# Minibinder variants against a hemerythrin-like protein

The target is a hemerythrin-like domain-containing protein from Leotiomycetes.

Target sequence: MMSTVTVAISKDHRELADYYKKILNAPDSETATCWQNQFTWALARHLVAEEFVLYPAFEILGERGRIIVNRGQFEHQGVKEKLKNFQSLEPGTAEFMPALQSLVDTLAACINEEEMADLPALDRALNSEESNRLERSFRRIKSLAPSRSHPVSPNTPLLETITWMLAAPFDQLADLFRKFPAKPSVQTKEVQY

Starting binder: SEEDREIWRRAMQIMRNFERNFVRLLRDHPELSRELRRDLRDIYLNSLRRMLRQTIDFLRRRQ

In silico complex, binder last:
């Protein structure tokens, strides 16, 4: 039986697929833009909620969980880059459909791996209380993204602020570590005579 | 080693700045529910643990 948190994540994946189909089947450009904005908003907040809530939960799997998270974060970066490009495009332009298809192909690969391997592994490790807590946290973190009545301006200042605040110290640590690389072999000191 | 001590000092400053920014975030958003504040605190603590582990692992690799 799938856990509560896995059901919630899978529900988001099905909603994203539905929004994609509505973009494809839109009868005019204005309708396509409305579904483009809904898709963009739903995907952005889904990715953030996975990174804030789901990815830390994979640590219960130890080293395997860290491998899953590292791969997932790399894949999410690719999706985010394509999403940024896609959300700036208008239906009917030559660039719109290729960008949408590229984004959806990348997203579908990420979703498939997550649903076929990563979530089942997490499900086996979670009890029902843990899964319920994660589902509630997932839902609450998504609620930080405001309702989108005007999705052209994706100002989610609080969610963006939190994302920046959490990423910046890791970037700063990476920069610090690059300035002090591992010392080379001590071969030259050993031959000093 | 003087380099290792400097790395530790700078990493700890990054963590203190992170704490300051987190405290300010919560202060600046009194509308957040108690449950959301707990969610954010759990995320903050997990991030801090990861930062410490990365720093310790890096220093161990330098030895």
């Amino acid at each position: 039986m799938m856990s509560t948190v896995t059901v919630a994540i899978s529900k988001d994946h099905r909603e994203l697929a539905d929004y994609y189909k509505k973009i494809l089947n839109a009868p005019d450009s204005e309708t396509a833009t409305c579904w483009q904005n809904q898709f963009t908003w739903a995907l952005a907040r889904h990715l953030v909620a996975e990174e804030f809530v789901l990815y830390p939960a994979f640590e219960i799997l130890g080293e395997r969980g860290r491998i899953i998270v590292n791969r997932g974060q790399f894949e999410h970066q690719g999706v985010k880059e394509k999403l940024k490009n896609f959300q700036s495009l208008e239906p009917g332009t030559a660039e719109f459909m290729p960008a949408l298809q590229s984004l959806v192909d990348t997203l579908a690969a990420c979703i498939n791996e997550e649903e076929m391997a990563d979530l089942p592994a997490l499900d086996r490790a979670l009890n029902s209380e843990e899964s319920n807590r994660l589902e509630r946290s997932f839902r609450r973190i998504k609620s930080l993204a405001p309702s989108r009545s005007h999705p052209v301006s994706p100002n989610t200042p609080l969610l963006e602020t939190i994302t920046w605040m959490l990423a910046a110290p890791f970037d700063q640590l990476a920069d610090l570590f690059r300035k002090f690389p591992a010392k080379p072999s001590v071969q030259t000191k050993e031959v000093q005579y | 080693s003087e380099e290792d001590r400097e790395i530790w000092r700078r990493a700890m400053q990054i963590m203190r700045n992170f704490e300051r920014n987190f405290v300010r975030l919560l202060r600046d958003h009194p509308e957040l529910s108690r449950e959301l504040r707990r969610d954010l605190r759990d995320i903050y603590l997990n991030s801090l643990r990861r930062m410490l582990r990365q720093t310790i692992d890096f220093l161990r690799r330098r030895q």

All structures here are computed models, and the binding outcomes are predictions drawn from them rather than measurements.

## 1. E3Q and M51R

Binder E3, in the first helix, touches target F180. M51, in the second, lies against target P169, F170 and L173. Predicted binding verdict: much worse.

The variant has no reliable placement on the target. Putting charged arginine into a nonpolar patch is a plausible cause, though E3Q may contribute. The starting binder remains the working design.

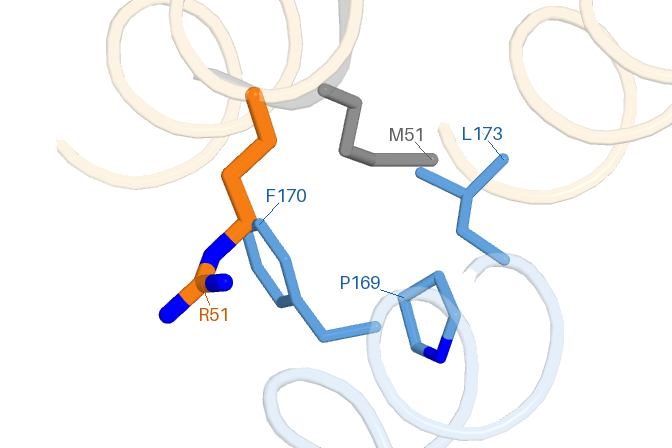
M51R beside target P169, F170 and L173, overlaid on the earlier pose, with the old side chain gray, the new one orange and target residues blue. These views use one predicted model apiece and draw its polar contacts as dashes; only those that persist from model to model count as bonds in the text.

## 2. I7S and I14Y

In the first helix, I7 meets target F180, and I14 sits among target P169, Q172 and L173. With these mutations, binding is expected to weaken greatly, so both are dropped.

The modelled arrangement becomes uncertain. Serine offers less nonpolar surface and tyrosine may crowd its site, but their effects cannot be separated.

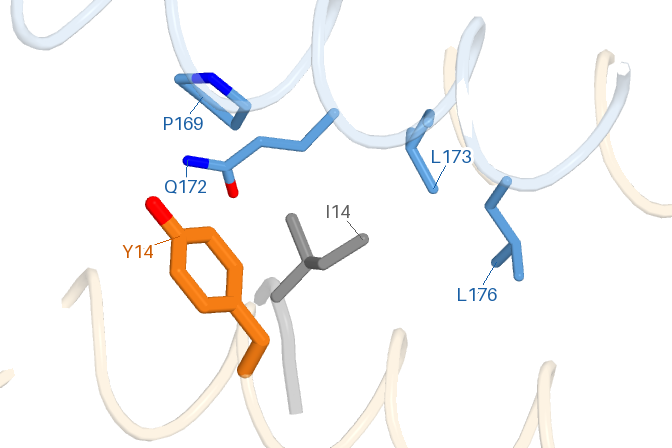
I14Y overlaid on the earlier pose, with target P169, Q172, L173 and L176.

## 3. R50K and R62W

Binder R50 rests against target F170. R62 hydrogen-bonds to the target backbone at F180 and P181 and touches A182. This variant is predicted to bind far more weakly than the working design.

No dependable complex emerges, and neither mutation stays. Tryptophan cannot reproduce arginine's array of hydrogen-bond donors, which may matter, as may lysine's smaller tip.

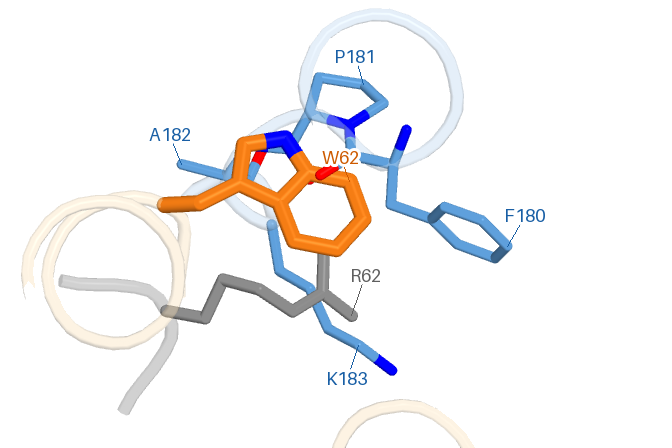
R62W overlaid on the earlier pose, with target F180, P181, A182 and K183.

## 4. R10S and H29I

Binder R10 contacts target L176, near the like charge of target K179. H29, in the loop between the helices, touches target L158. The variant shows a large loss in computed affinity and is discarded.

Its position on the target is unresolved. Any relief of charge repulsion may be outweighed by losing arginine's long stem or by altering the loop.

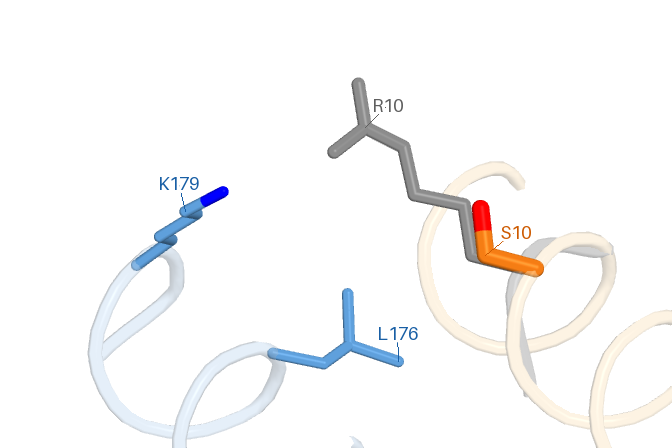
R10S overlaid on the earlier pose, with target L176 and K179.

## 5. L25M

Late in the first helix, L25 lies against target I162 and M165. Predicted binding verdict: steady.

Methionine keeps both partners and reaches target L158. One flexible nonpolar side chain appears to stand in for another without benefit, and the working design keeps leucine.

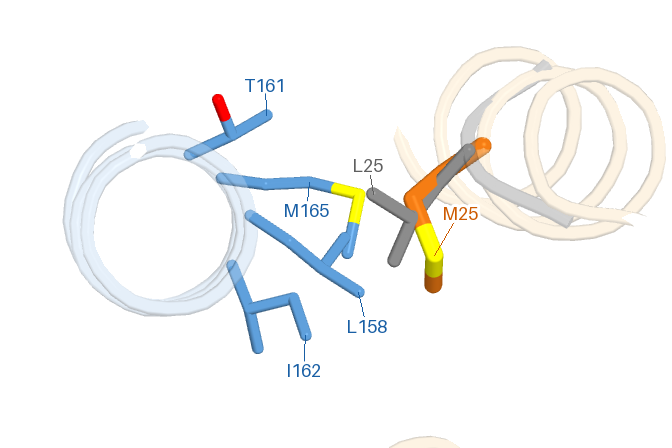
L25M with target L158, T161, I162 and M165.

## 6. N46Y

N46, midway along the second helix, touches target P56. With tyrosine here, binding is expected to improve.

Y46 contacts both P56 and target E59. Binder R49 gains a salt bridge to E59 and R53 meets target R66, while I43 loses target I141. The broad ring probably covers this partly polar surface better than asparagine does. N46Y joins the working design.

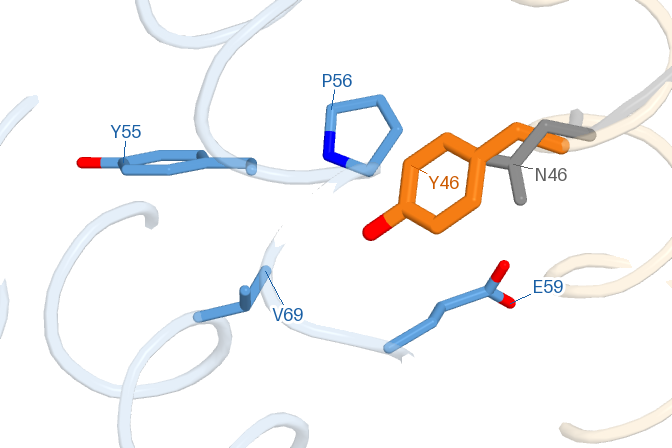
N46Y with target Y55, P56, E59 and V69.

## 7. Y46L

The new Y46 spans target P56 and E59. The leucine variant is predicted to bind more weakly than the working design.

L46 retains only P56. Binder R53 loses target R66, although L36 gains target I141. Like asparagine, leucine falls short of E59, suggesting that reach or ring shape matters more than hydrophobicity alone. Tyrosine stays.

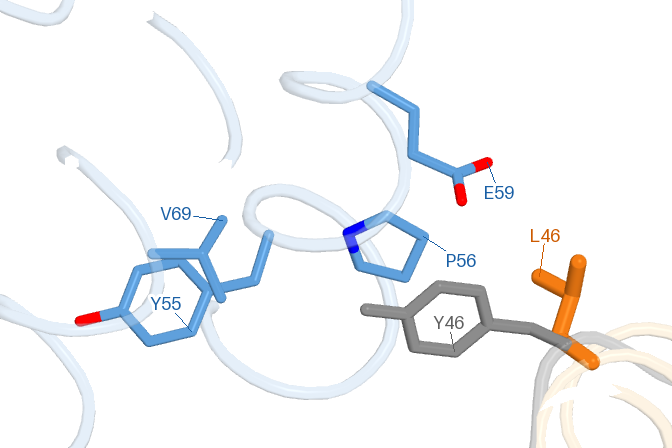
Y46L with target Y55, P56, E59 and V69.

## 8. L36V

Early in the second helix, L36 rests against target R140 and L144. Valine brings a loss in computed affinity.

V36 touches only L144, and binder L40 loses target I162. Valine is shorter and less favorable in helices, so it probably loosens this end of the interface. Leucine is retained.

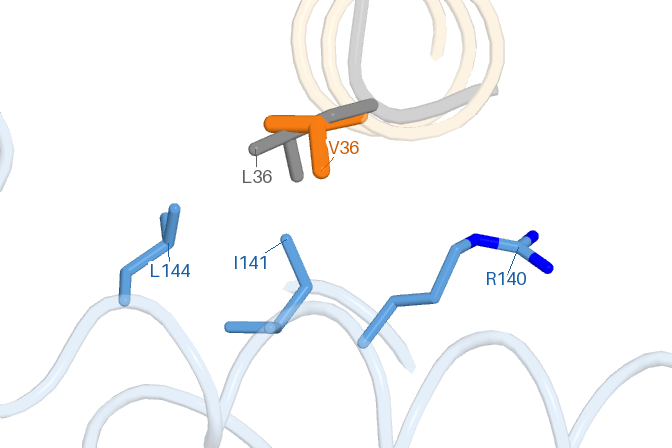
L36V with target R140, I141 and L144.

## 9. D39H and R49L

Binder D39 hydrogen-bonds to target S137 and forms a salt bridge with target R140. R49 pairs with target E59. Predicted binding verdict: much worse.

The model cannot place this variant with confidence. Removing both charge pairs is a likely explanation, though the share of each is unknown. Neither mutation is kept.

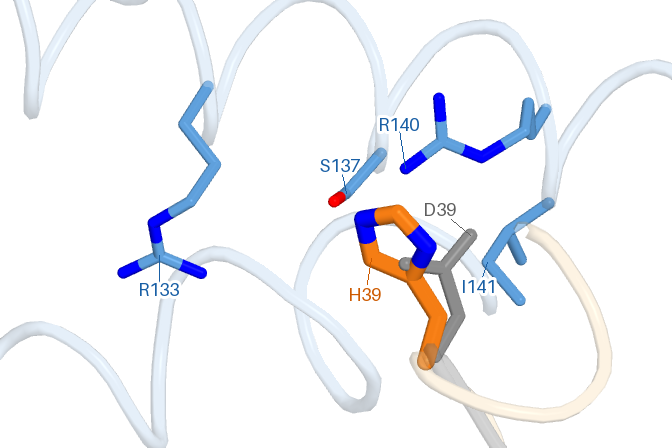
D39H overlaid on the earlier pose, with target R133, S137, R140 and I141.

## 10. N21F and S47H

N21, in the first helix, touches target M165, and S47, in the second, touches target F170. If both mutations are introduced, binding is expected to strengthen.

F21 spreads across target T161, W164 and M165, H47 contacts L166 as well as F170, and binder L25 gains T161. Both rings plausibly cover nonpolar surface that the small polar residues left open. Credit goes to the pair, and both enter the working design.

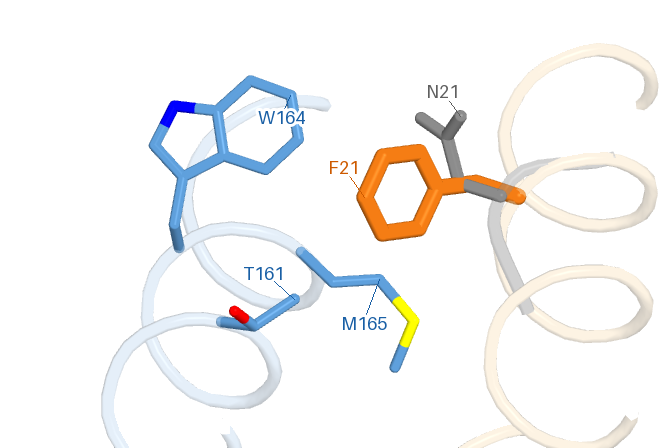
N21F with target T161, W164 and M165.

## 11. I43G and F58H

In the second helix, I43 lies against target F52 and L166, and F58 against target F177 and F180. This variant is predicted to bind more strongly than the working design.

G43 only grazes target F52 and P56. H58 keeps F177, adds P181 and A182, and hydrogen-bonds to the F180 backbone. Elsewhere, binder E6 gains target F180, and L36 and D39 gain I141, while F21 loses W164, L25 loses M165 and H47 loses F170.

Histidine's polar ring may suit the target loop's exposed backbone, and glycine may let the helix settle differently. Neither effect is isolated, and both mutations carry forward.

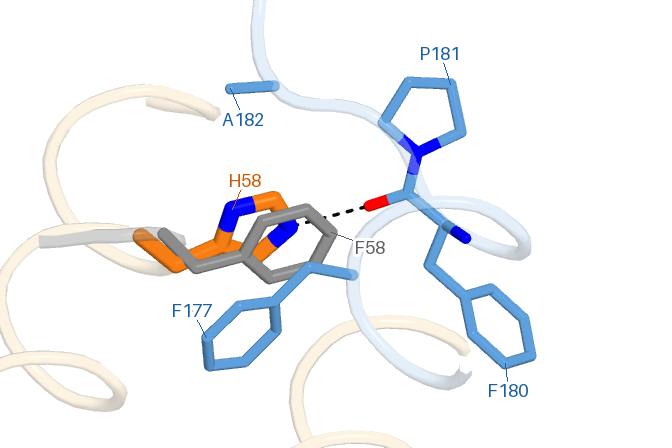
F58H with target F177, F180, P181 and A182.

## 12. L36W

Binder L36 now contacts target R140, I141 and L144. Tryptophan gives essentially no change in computed affinity.

W36 keeps these partners, adds target I162 and hydrogen-bonds to the I141 backbone. Binder L40 gains target F52 and R49 re-forms its bridge to E59, but L25 loses T161 and D39 loses I141. Together with valine, this suggests the site needs leucine's reach and gains little from more bulk. Leucine stays.

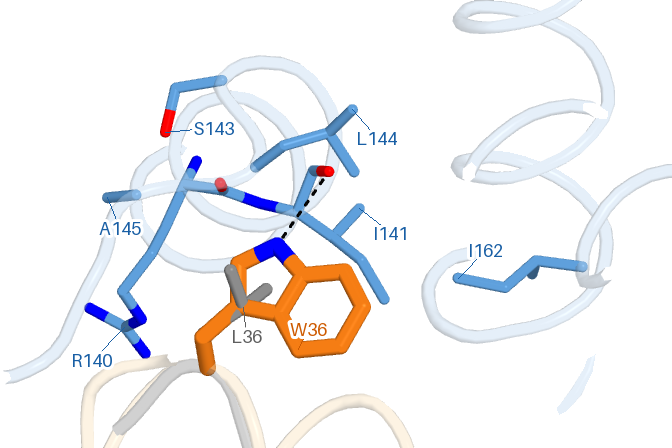
L36W with target R140, I141, S143, L144, A145 and I162.

## 13. E6V and E31T

Binder E6, in the first helix, touches target F180, while loop residue E31 just brushes target N155. Predicted binding verdict: much worse.

No trustworthy complex results, and the modest original contacts do not explain so large a drop. Both glutamates remain.

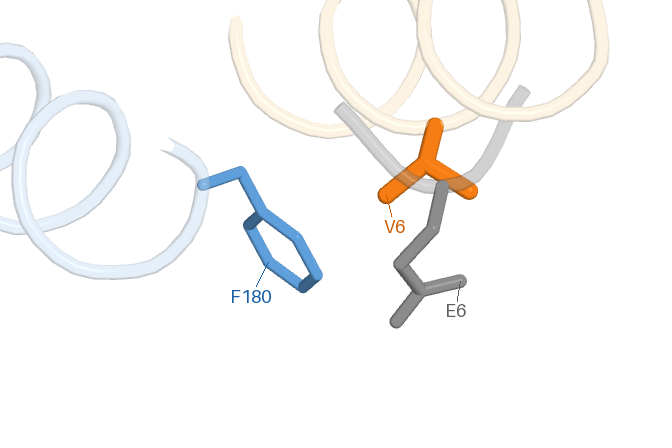
E6V overlaid on the earlier pose, with target F180.

## 14. M51L and R61A

Binder M51 contacts target P169, F170 and L173. Near the binder's end, R61 makes a backbone-to-backbone hydrogen bond with target K183. With these mutations, binding is expected to stay about the same.

L51 keeps P169 and F170 but loses L173, A61 only skims target A182, and binder R49 regains its bridge to target E59. Leucine preserves the nonpolar character that arginine lacked, which may explain the tolerance. The working design is unchanged.

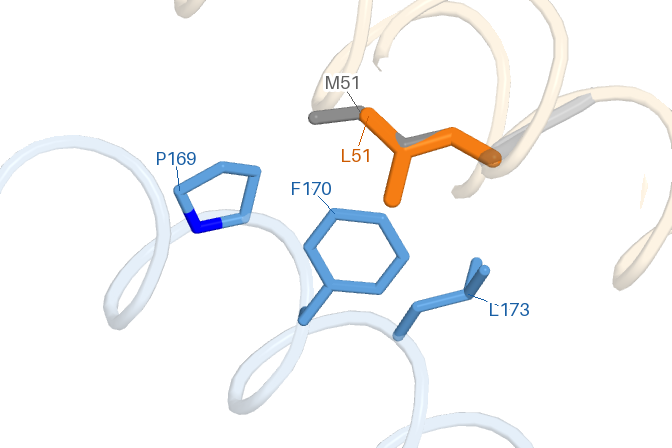
M51L with target P169, F170 and L173.

## 15. E6D and E31R

Binder E6 again starts against target F180, with E31 at the fringe of target N155. This variant is predicted to bind far more weakly than the working design and is dropped.

Its placement is again uncertain, even though aspartate preserves the charge at position 6. Valine and aspartate are both shorter and poorer helix formers than glutamate, but both variants also replace E31, so either position could be responsible.

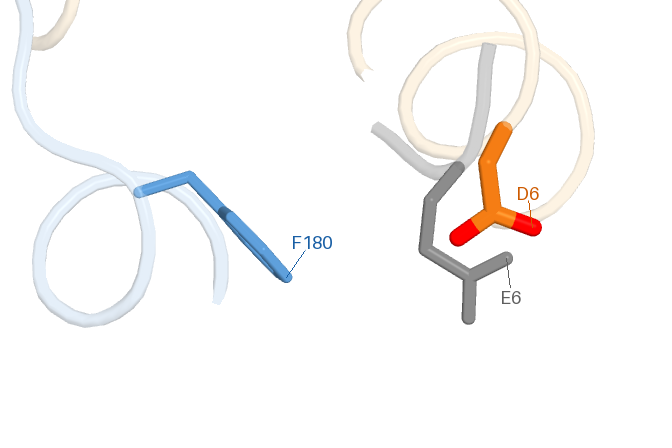
E6D overlaid on the earlier pose, with target F180.

## 16. L25F

Binder L25 now touches target L158 and T161. Phenylalanine leaves the computed affinity about level.

F25 adds target I162 and M165. Binder F18 trades target M165 and L166 for W164, A168 and Q172, and I14 loses L173. The larger ring seems to redistribute contacts without a net benefit, so leucine stays.

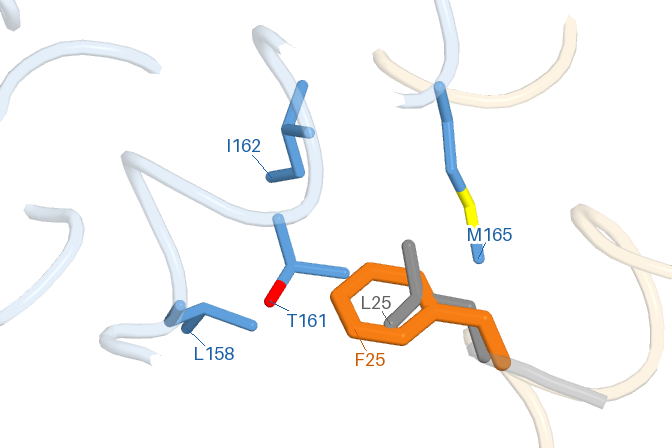
L25F with target L158, T161, I162 and M165.

## What the predictions favor

The best design carries N21F, I43G, N46Y, S47H and F58H. It has a confidently modelled interface and is predicted to bind far better than the starting binder.

Final binder: SEEDREIWRRAMQIMRNFERFFVRLLRDHPELSRELRRDLRDGYLYHLRRMLRQTIDHLRRRQ

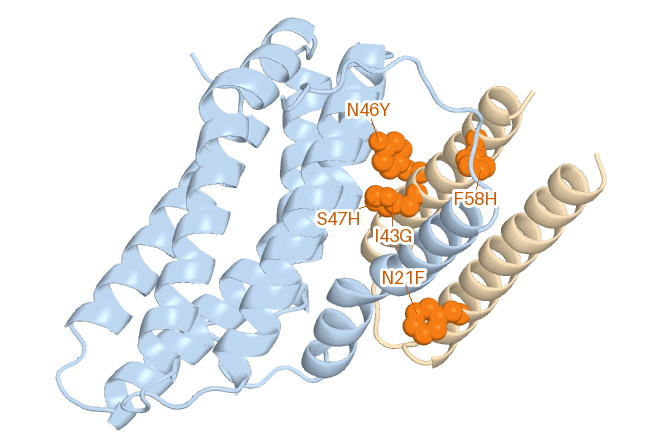
The final complex, with the target pale blue, the binder pale orange and side chains that differ from the start as orange spheres.

The predictions favor nonpolar coverage of the target surface from L158 to F180, supplied by binder I7, I14, F18, F21, F22, L25 and M51. Position 25 accepts leucine, methionine or phenylalanine about equally. Position 36 does well with leucine or tryptophan against target R140, I141 and L144.

Around this core, the models favor rings that can also make polar interactions. Binder Y46, the only gain isolated by a single mutation, ends up against target Y55, P56, E59 and V69. H47 and H58, each introduced with another mutation, hydrogen-bond to the target backbone at E51 and F180, respectively. Glycine at 43 is supported only alongside H58. The design also keeps binder D39 paired with target R140, R53 paired with target E59, and R62 bonded to the backbone of the target's F180–P181 loop.

The predictions argue against valine at 36 and against trading tyrosine for leucine at 46. Paired mutations suggest further caution about adding charge at 51, shrinking or enlarging the first helix's contacts at 7, 10 and 14, removing salt bridges, or replacing R50 with R62 or E6 with E31 in the same variant. Extra contacts alone do not guarantee better predicted binding, since neighboring residues may lose theirs.